# Side-chain changes in a nanobody against an ABM domain-containing protein

The surface that this nanobody (VHH) covers combines a helical region, a loop and the adjoining strand. It belongs to the target, an ABM domain-containing protein from Gammaproteobacteria. All structures and binding outcomes described here are computed predictions, not measurements.

Target sequence: MSYQLLVEFNVKPEKLADFVEIMQGAKSAIAGAAGCNGVQVLVSEDQPNKIVLSEHWATKEQHEDYAEAMRASGAMDKMAEFLQELPVSETFLIR

Starting binder: DVQLQASGGGSVQAGGSLRLSCVASQNISRMLAAGWYRQVPGSQRERVALIFRTSASYAGSVEGRFTISRDNAKNSIYLQMNNLKPEDSAVYYCRALYDRNYWGQGTQVTVSS

Backbone model:
């Protein structure tokens, strides 16, 4: 059963432009990962510091493998300087 | 699913210190990030601190006084609170991000002048 993930970021205003560029890199990396069927970077029209990364995975396990690689690489460590809030993640099954 | 148990609150006089602990039911080596939030009655929860693997950031009102840390061996996230002020009085909640977000139950911190 395919797996949809939405990750919401609340970005410090002075860091927004740099964060959007980081998200383009994340989008490319996710798109190349085994099991990814789609990824989008969404910018809220009403809340300019709100960025949503929408990820579509063939399986939950393939997303978990990608997430573990990201944790091990340390790529996420730079996120603290950009964010006002802990990222908010919600997962969905696609029926 | 993940359960988070926050503890370590209590009453202290201004200038005092407290250390909050948040113990997770799942291995925090699988955790992407965590944070501490606080809430006074009638207000929204506000971010106090957040941490990824090693990097951390803080609300301006607590920077230099509070330190967030994590200990994978003890499956715990900590908030060391030094030089406490009456305005730090609140219920403190830990929050963890694994595949999704989880909240801990609150622990009360009361700072008297």
């Amino acid at each position: 059963m395919s797996y949809q993930l939405l990750v919401e970021f609340n970005v410090k205003p002075e860091k927004l432009a740099d964060f959007v560029e980081i998200m383009q890199g994340a989008k490319s990396a996710i798109a190349g990962a085994a099991g990814c069927n789609g990824v989008q970077v969404l910018v809220s029209e009403d809340q300019p510091n709100k960025i949503v990364l929408s990820e579509h995975w063939a399986t939950k396990e393939q997303h978990e493998d990608y997430a573990e690689a990201m944790r091990a690489s340390g790529a996420m460590d730079k996120m603290a300087e950009f964010l006002q809030e802990l990222p908010v993640s919600e997962t969905f099954l696609i029926r | 699913d993940v359960q988070l148990q926050a503890s370590g609150g209590g009453s202290v006089q201004a200038g005092g210190s407290l250390r909050l602990s948040c113990v997770a039911s799942q291995n925090i080596s699988r955790m992407l990030a965590a944070g501490w939030y606080r809430q006074v009655p009638g207000s929204q929860r506000e971010r106090v601190a957040l941490i990824f693997r090693t990097s951390a950031s803080y609300a301006g009102s607590v920077e230099g006084r509070f330190t967030i840390s994590r200990d994978n061996a003890k499956n715990s996230i900590y908030l060391q609170m030094n030089n406490l002020k009456p305005e730090d009085s609140a219920v403190y909640y830990c929050r963890a991000l694994y595949d999704r977000n989880y909240w801990g139950q609150g622990t009360q911190v009361t700072v008297s002048s």

Numbering is sequential along each chain and follows no antibody scheme. In the starting model, the binder's CDR1 lies against target R71, while CDR2 covers the helix around target D77 and A80. Framework residues Y37 and R47 meet the target loop from Q84 to L86, and CDR3 follows the target from there to T91. Each step modifies the baseline, the best design so far, and is judged against it.

## Step 1: R30Q and R53M

R30Q with R53M sends predicted binding sharply downward. In the baseline, the backbone of binder R30 hydrogen-bonds to target R71, and binder R53 bonds to the target's A72 backbone and forms a salt bridge with its D77. Both replacements remove positive charge, but the variant cannot be placed reliably and their effects cannot be separated. Neither is kept.

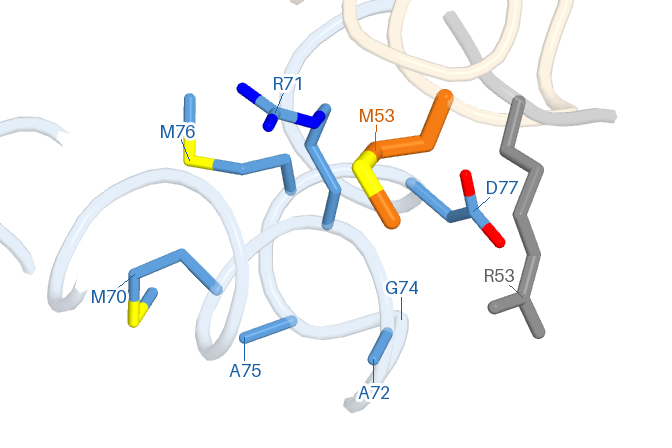
R53M laid onto the baseline pose, with the old side chain gray, the new one orange and target residues, including R71, A72 and D77, blue. Each close-up shows one of several predicted models, with close polar atoms joined by dashes; a bond that most other predictions lack is treated as absent in the text.

## Step 2: R53Y and R100M

Against the target, R53Y with R100M makes for a much worse predicted binder. Binder Y53 rests against target R71 and keeps its backbone bond to target D77, but loses the salt bridge. Binder M100 only grazes the strand where arginine hydrogen-bonded to target T91. New contacts between binder S55 and target D77 apparently do not compensate, and the baseline stands.

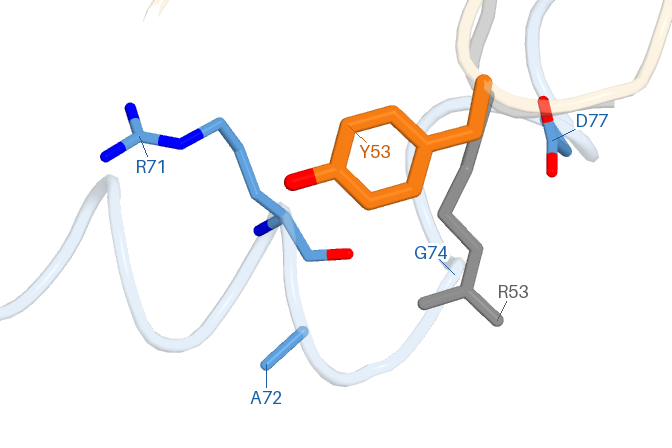
R53Y with target R71, A72, G74 and D77.

## Step 3: L97I and N101T

The L97I and N101T variant is predicted to engage the target far less strongly than the baseline does. Binder L97 lies against target L86 and P87, and binder N101 hydrogen-bonds to the target backbone at P87 and S89. Both replacements branch close to the main chain, and threonine may be too short for those bonds. No dependable complex emerges, and the pair is dropped.

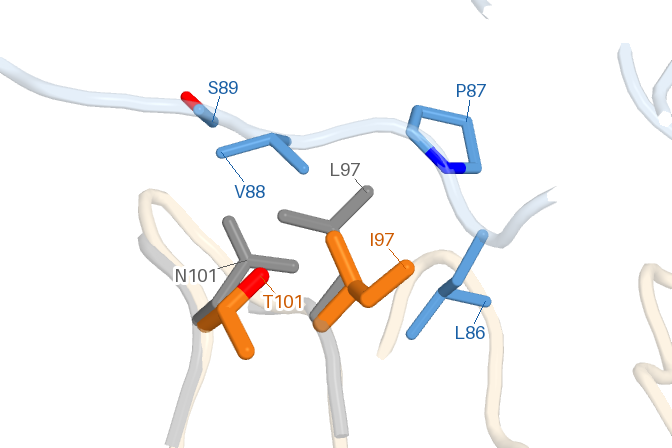
L97I and N101T laid onto the baseline pose, with target L86 to S89.

## Step 4: M31Y

On this prediction, M31Y would make binding much weaker. Binder M31 only brushes target R71, so its contacts do not explain why the variant has no settled placement. The methionine may help to shape CDR1, and it stays.

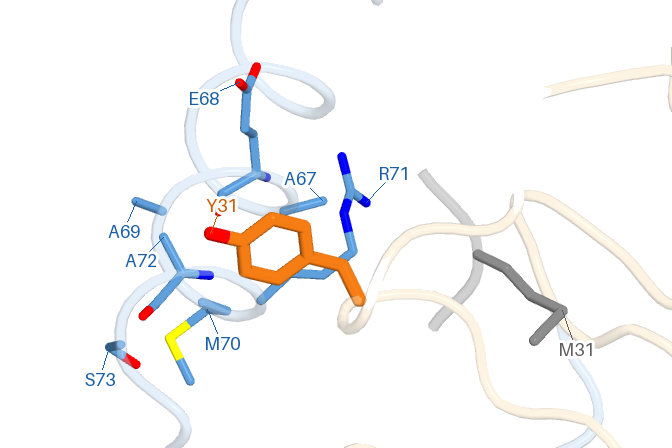
M31Y laid onto the baseline pose, with target A67 to S73.

## Step 5: L50G and R95Y

In terms of predicted binding, L50G with R95Y makes the binder far inferior to the baseline. Binder L50 and R95 both lean on target L86, and L50 also meets target E85. Glycine removes a side chain there and tyrosine adds a rigid ring, so either could spoil the fit around the target leucine. The binding geometry becomes uncertain, and both changes are discarded.

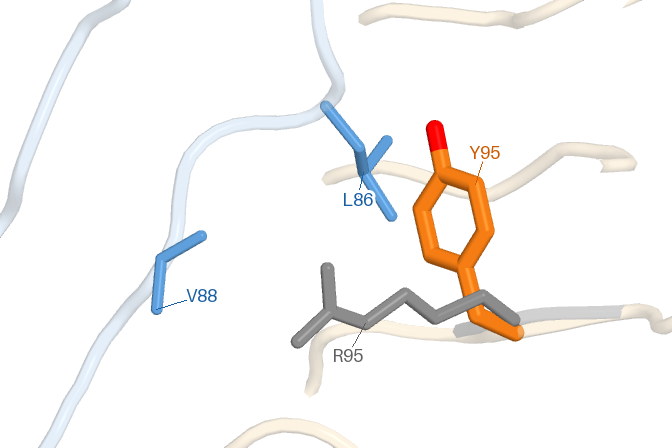
R95Y laid onto the baseline pose, with target L86 and V88.

## Step 6: M31N

With M31N, predicted binding falls steeply. The binder adopts a different pose, in which residue 31 skims target V43 and E45 instead of R71. Since both an aromatic and a small polar replacement fare badly, methionine plausibly has a structural role within the binder. The baseline is unchanged.

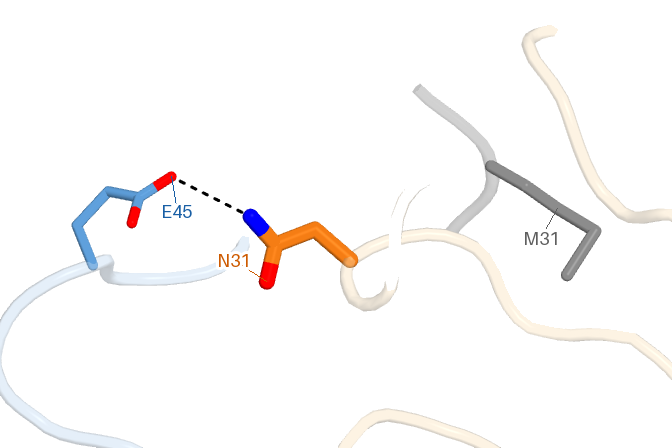
M31N with target E45, the old binder laid onto the new pose.

## Step 7: R95N and N101K

R95N with N101K is predicted to make a much worse binder. Asparagine shortens the binder side chain that rests on target L86. Lysine at binder position 101 can only donate hydrogen bonds, whereas the original amide can also accept them, which suits the target backbone at P87 and S89. With no reliable complex, either explanation is an inference. Neither change is retained.

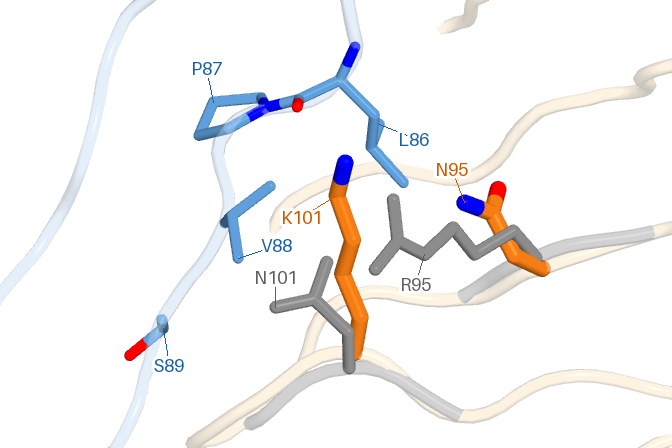
N101K and R95N laid onto the baseline pose, with target L86 to S89.

## Step 8: L97K and R100L

The variant carrying L97K and R100L is expected to engage the target far more weakly than the baseline. In the old pose, binder K97 would bring a charge against nonpolar target L86 and P87, and binder L100 could not repeat arginine's hydrogen bond to target T91. The variant finds no convincing position and is set aside.

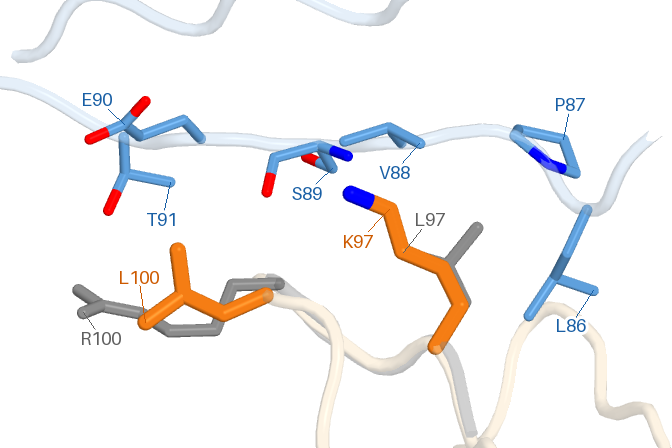
L97K and R100L laid onto the baseline pose, with target L86 to T91.

## Step 9: L32R and R53I

On this prediction, L32R with R53I would make binding stronger. Binder L32 rested against target R71, and R32 now places a like charge near it, which alone would not explain a gain. Binder I53 gives up the salt bridge to target D77 and the bond to target A72, but lies against R71 and D77 and keeps its backbone bond to the latter.

Binder S55 also settles against target D77 and bonds to it through its backbone. A closer fit along the helix may outweigh the lost charge pair, although neither change can be credited alone. This variant becomes the baseline.

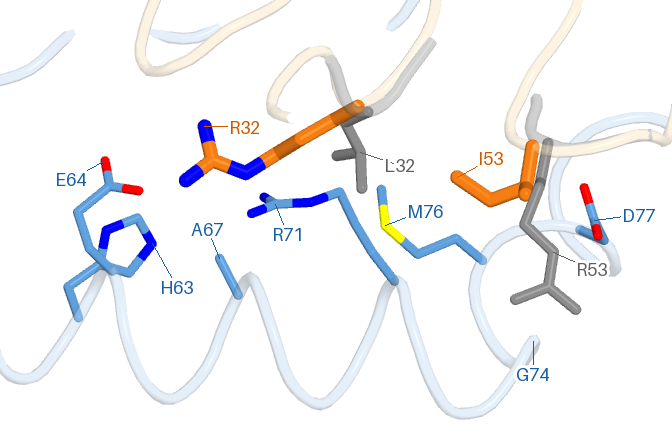
R53I and L32R with target residues including H63, R71, M76 and D77.

## Step 10: L50F

In terms of predicted binding, L50F leaves the binder about on par with the baseline. Binder L50 contacts target E85 and L86, and the larger ring also reaches A80, L83 and Q84. However, binder Y37 loses its bond to the target's L86 backbone, and binder I53 and T54 lose their backbone bonds to target D77. Added surface and lost bonds may roughly cancel. Leucine stays.

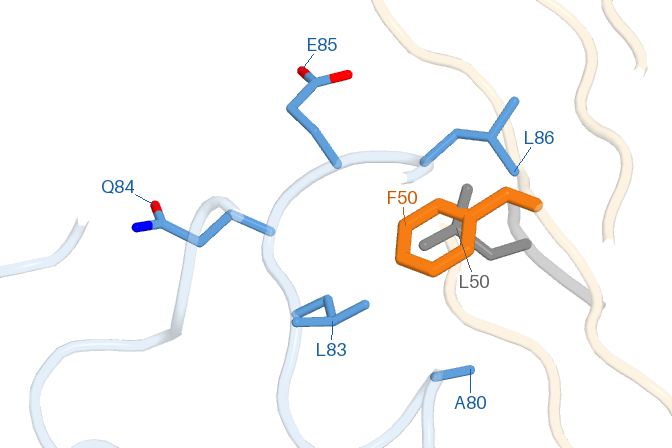
L50F with target A80 and L83 to L86.

## Step 11: D99T

D99T moves predicted binding in neither direction. Binder T99 loses the salt bridge that aspartate made with target K60 but preserves its backbone hydrogen bond to target S89. The charge pair thus appears dispensable, as solvent-exposed ones often are. The change is not adopted.

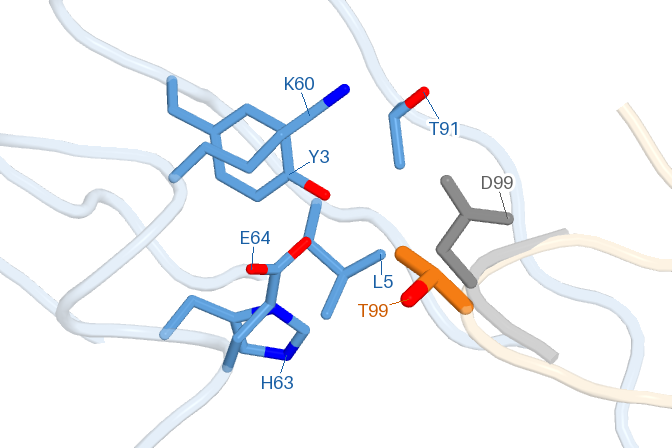
D99T with target residues including K60, H63, E64 and T91.

## Step 12: S57R

Against the target, S57R makes for an essentially unchanged binder in the prediction. Binder S57 touches target A80 and hydrogen-bonds to its backbone. Arginine stays in contact but loses the bond and approaches the like charge of target K12. Gains elsewhere, such as binder I53 meeting target M76, may offset this. The baseline keeps serine.

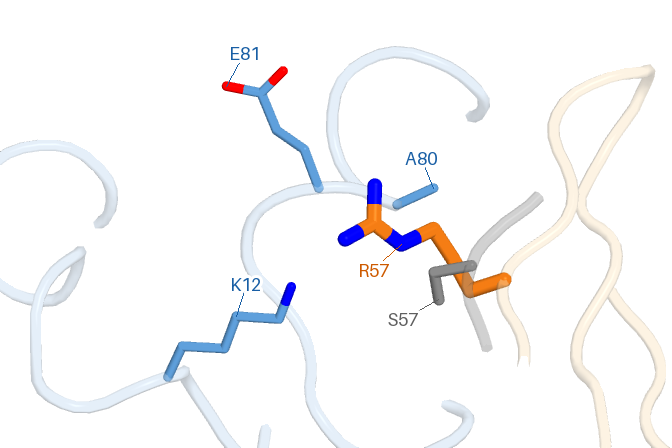
S57R with target K12, A80 and E81.

## Step 13: I53K

The I53K variant is predicted to engage the target more strongly than the baseline does. Where isoleucine lay against target R71 and D77, binder K53 runs past target G74 and hydrogen-bonds to the backbone of target A72. Its own backbone bond to D77 persists, and binder R32 and F52 gain contact with target R71 and D77, respectively.

A flexible chain with a positive tip probably suits the backbone carbonyls exposed near the end of a helix. K53 joins R32 in the new baseline.

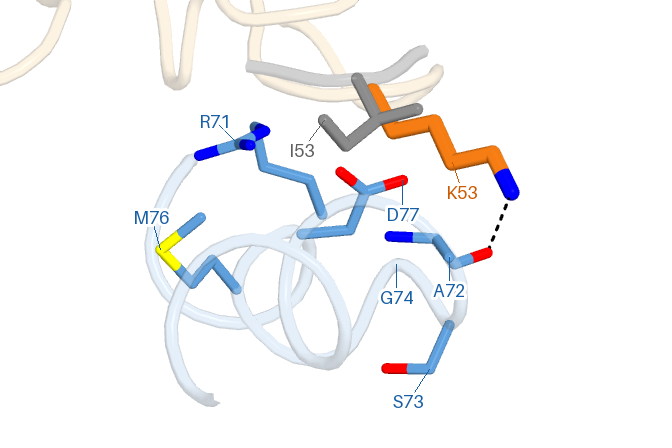
I53K with target R71 to G74, M76 and D77.

## Step 14: L50F

On this prediction, L50F would make binding much weaker than in the new baseline. Binder L50 still lies against target E85 and L86, but the phenylalanine variant now lacks a trustworthy placement. The same change is neutral alongside I53, so the arrangement with K53 may have less freedom to accommodate the ring. Leucine is retained.

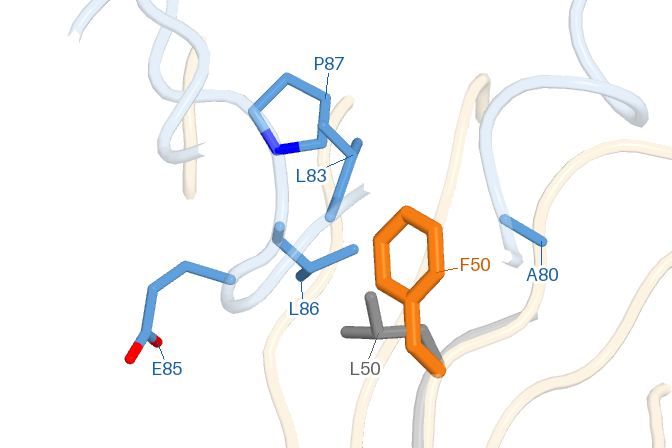
L50F laid onto the baseline pose, with target A80, L83 and E85 to P87.

## Step 15: F52I and A56V

In terms of predicted binding, F52I with A56V makes the binder inferior to the baseline. Binder F52 spans a largely nonpolar target patch of M76, D77, M79, A80, L83 and P87, of which isoleucine reaches only M79, A80 and P87. Binder K53 also shifts, leaving target A72 and G74 for the R71 backbone and a salt bridge with D77.

Binder residue 56 stays marginal to the interface, so the lost ring is the likelier cause, though it is not tested alone. Both changes are dropped.

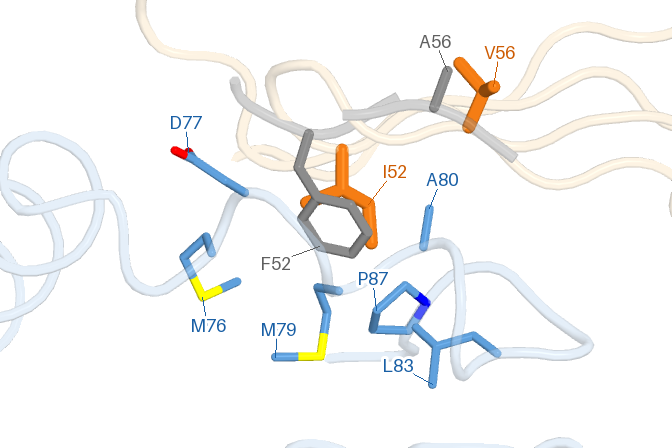
F52I and A56V with target M76, D77, M79, A80, L83 and P87.

## Step 16: S29L and D99L

S29L with D99L takes predicted binding far downward. Binder S29 lightly touches target R71, while binder D99 sits near the like charge of target E64 and bonds through its backbone to target S89. Threonine is tolerated at position 99 in step 11, so added hydrophobic bulk at either site is more suspect than lost charge. The pose is unresolved, and the baseline holds.

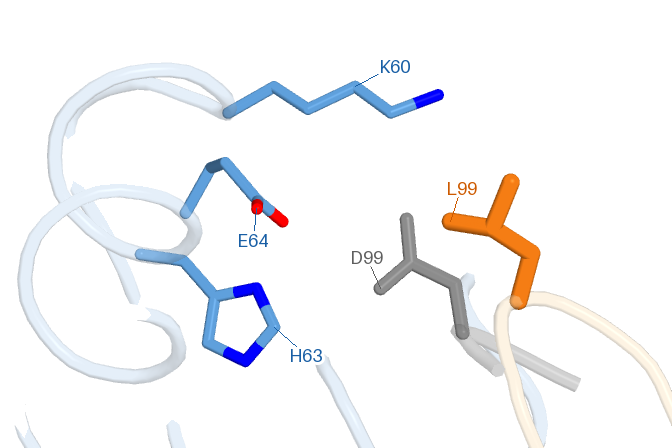
D99L laid onto the baseline pose, with target K60, H63 and E64.

## Step 17: S29N

S29N makes for a binder of about the same predicted strength. The faint contact of binder S29 with target R71 becomes a hydrogen bond from the N29 backbone, with no evident benefit. A small polar residue seems acceptable here, but the change is not carried forward.

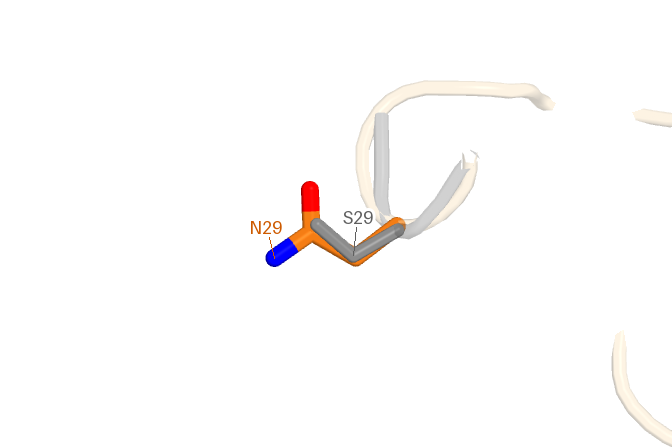
S29N, with no target residue close enough to be drawn.

## Step 18: G35L and A56M

The G35L and A56M variant is computed to engage the target far less strongly than the baseline does. Binder G35 and A56 originally just reach target L86 and A80, respectively. The variant binds in a different modelled pose, with L35 grazing target A17 and M56 lacking a steady partner. Leucine may crowd the space that receives target L86, but its effect is not isolated. The pair is rejected.

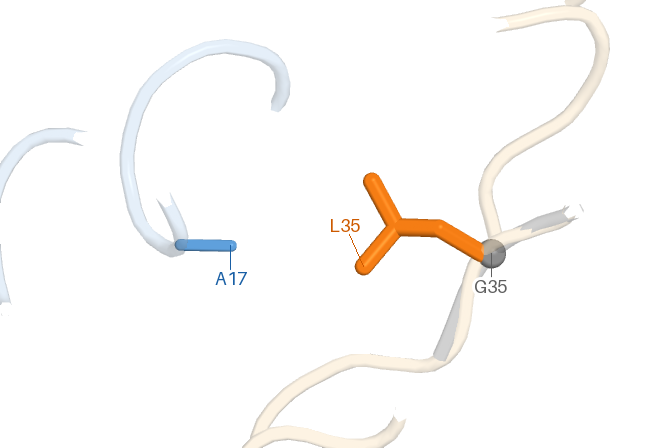
G35L with target A17, the old binder laid onto the new pose.

## Step 19: S29F

On this prediction, S29F would make binding much weaker. The slight contact of binder S29 with target R71 cannot account for this, and the variant yields no credible complex. Given the results with asparagine and leucine, CDR1 may need a small polar residue here to hold its shape. Serine stays.

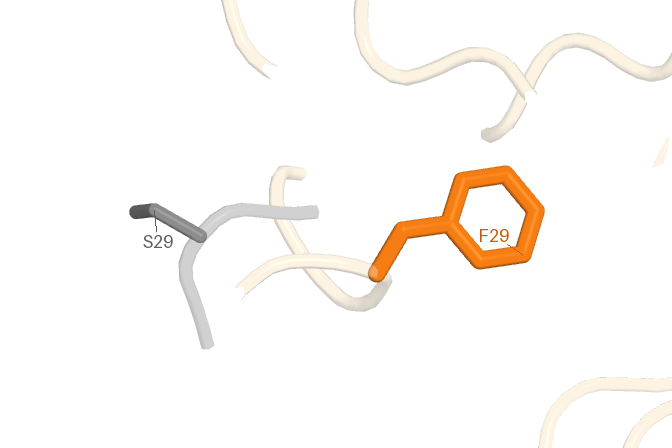
S29F laid onto the baseline pose, with no target residue close enough to be drawn.

## The resulting design: L32R and R53K

The best design is that of step 13. It differs from the start by L32R and R53K, the latter reached through isoleucine, and its predicted binding is far better. In its confidently modelled interface, binder R32 hydrogen-bonds to target H63 and lies along target R71 and M76, despite sharing a charge with R71.

Final binder: DVQLQASGGGSVQAGGSLRLSCVASQNISRMRAAGWYRQVPGSQRERVALIFKTSASYAGSVEGRFTISRDNAKNSIYLQMNNLKPEDSAVYYCRALYDRNYWGQGTQVTVSS

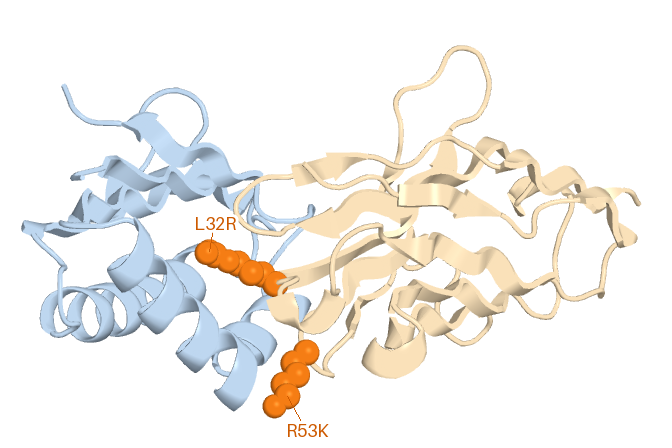
The whole final complex, with the target pale blue, the binder pale orange and the side chains changed by L32R and R53K as orange spheres.

## What the target wants from a binder

On the target's helical region, the predictions favor arginine at binder position 32 combined with lysine at 53, which reaches the target's A72 backbone and outperforms isoleucine. Binder T54 and S55 supply hydrogen bonds to target D77, and aromatic F52 appears to suit the nonpolar patch beside it.

Along the loop and strand, they favor the starting residues: leucines at binder positions 50 and 97 and the long R95 side chain around target L86 and P87, with binder Y37, R47 and N101 bonding to the target backbone. Much of this evidence comes from paired changes, so individual contributions remain uncertain.

Binder N29, R57 and T99 are each tolerated without predicted gain. The predictions argue against replacing binder M31, placing large hydrophobic residues at 29, combining F50 with K53 and, less certainly, adding bulk at G35. Several of these sites hardly touch the target, so sparse contact does not make a position safe to change.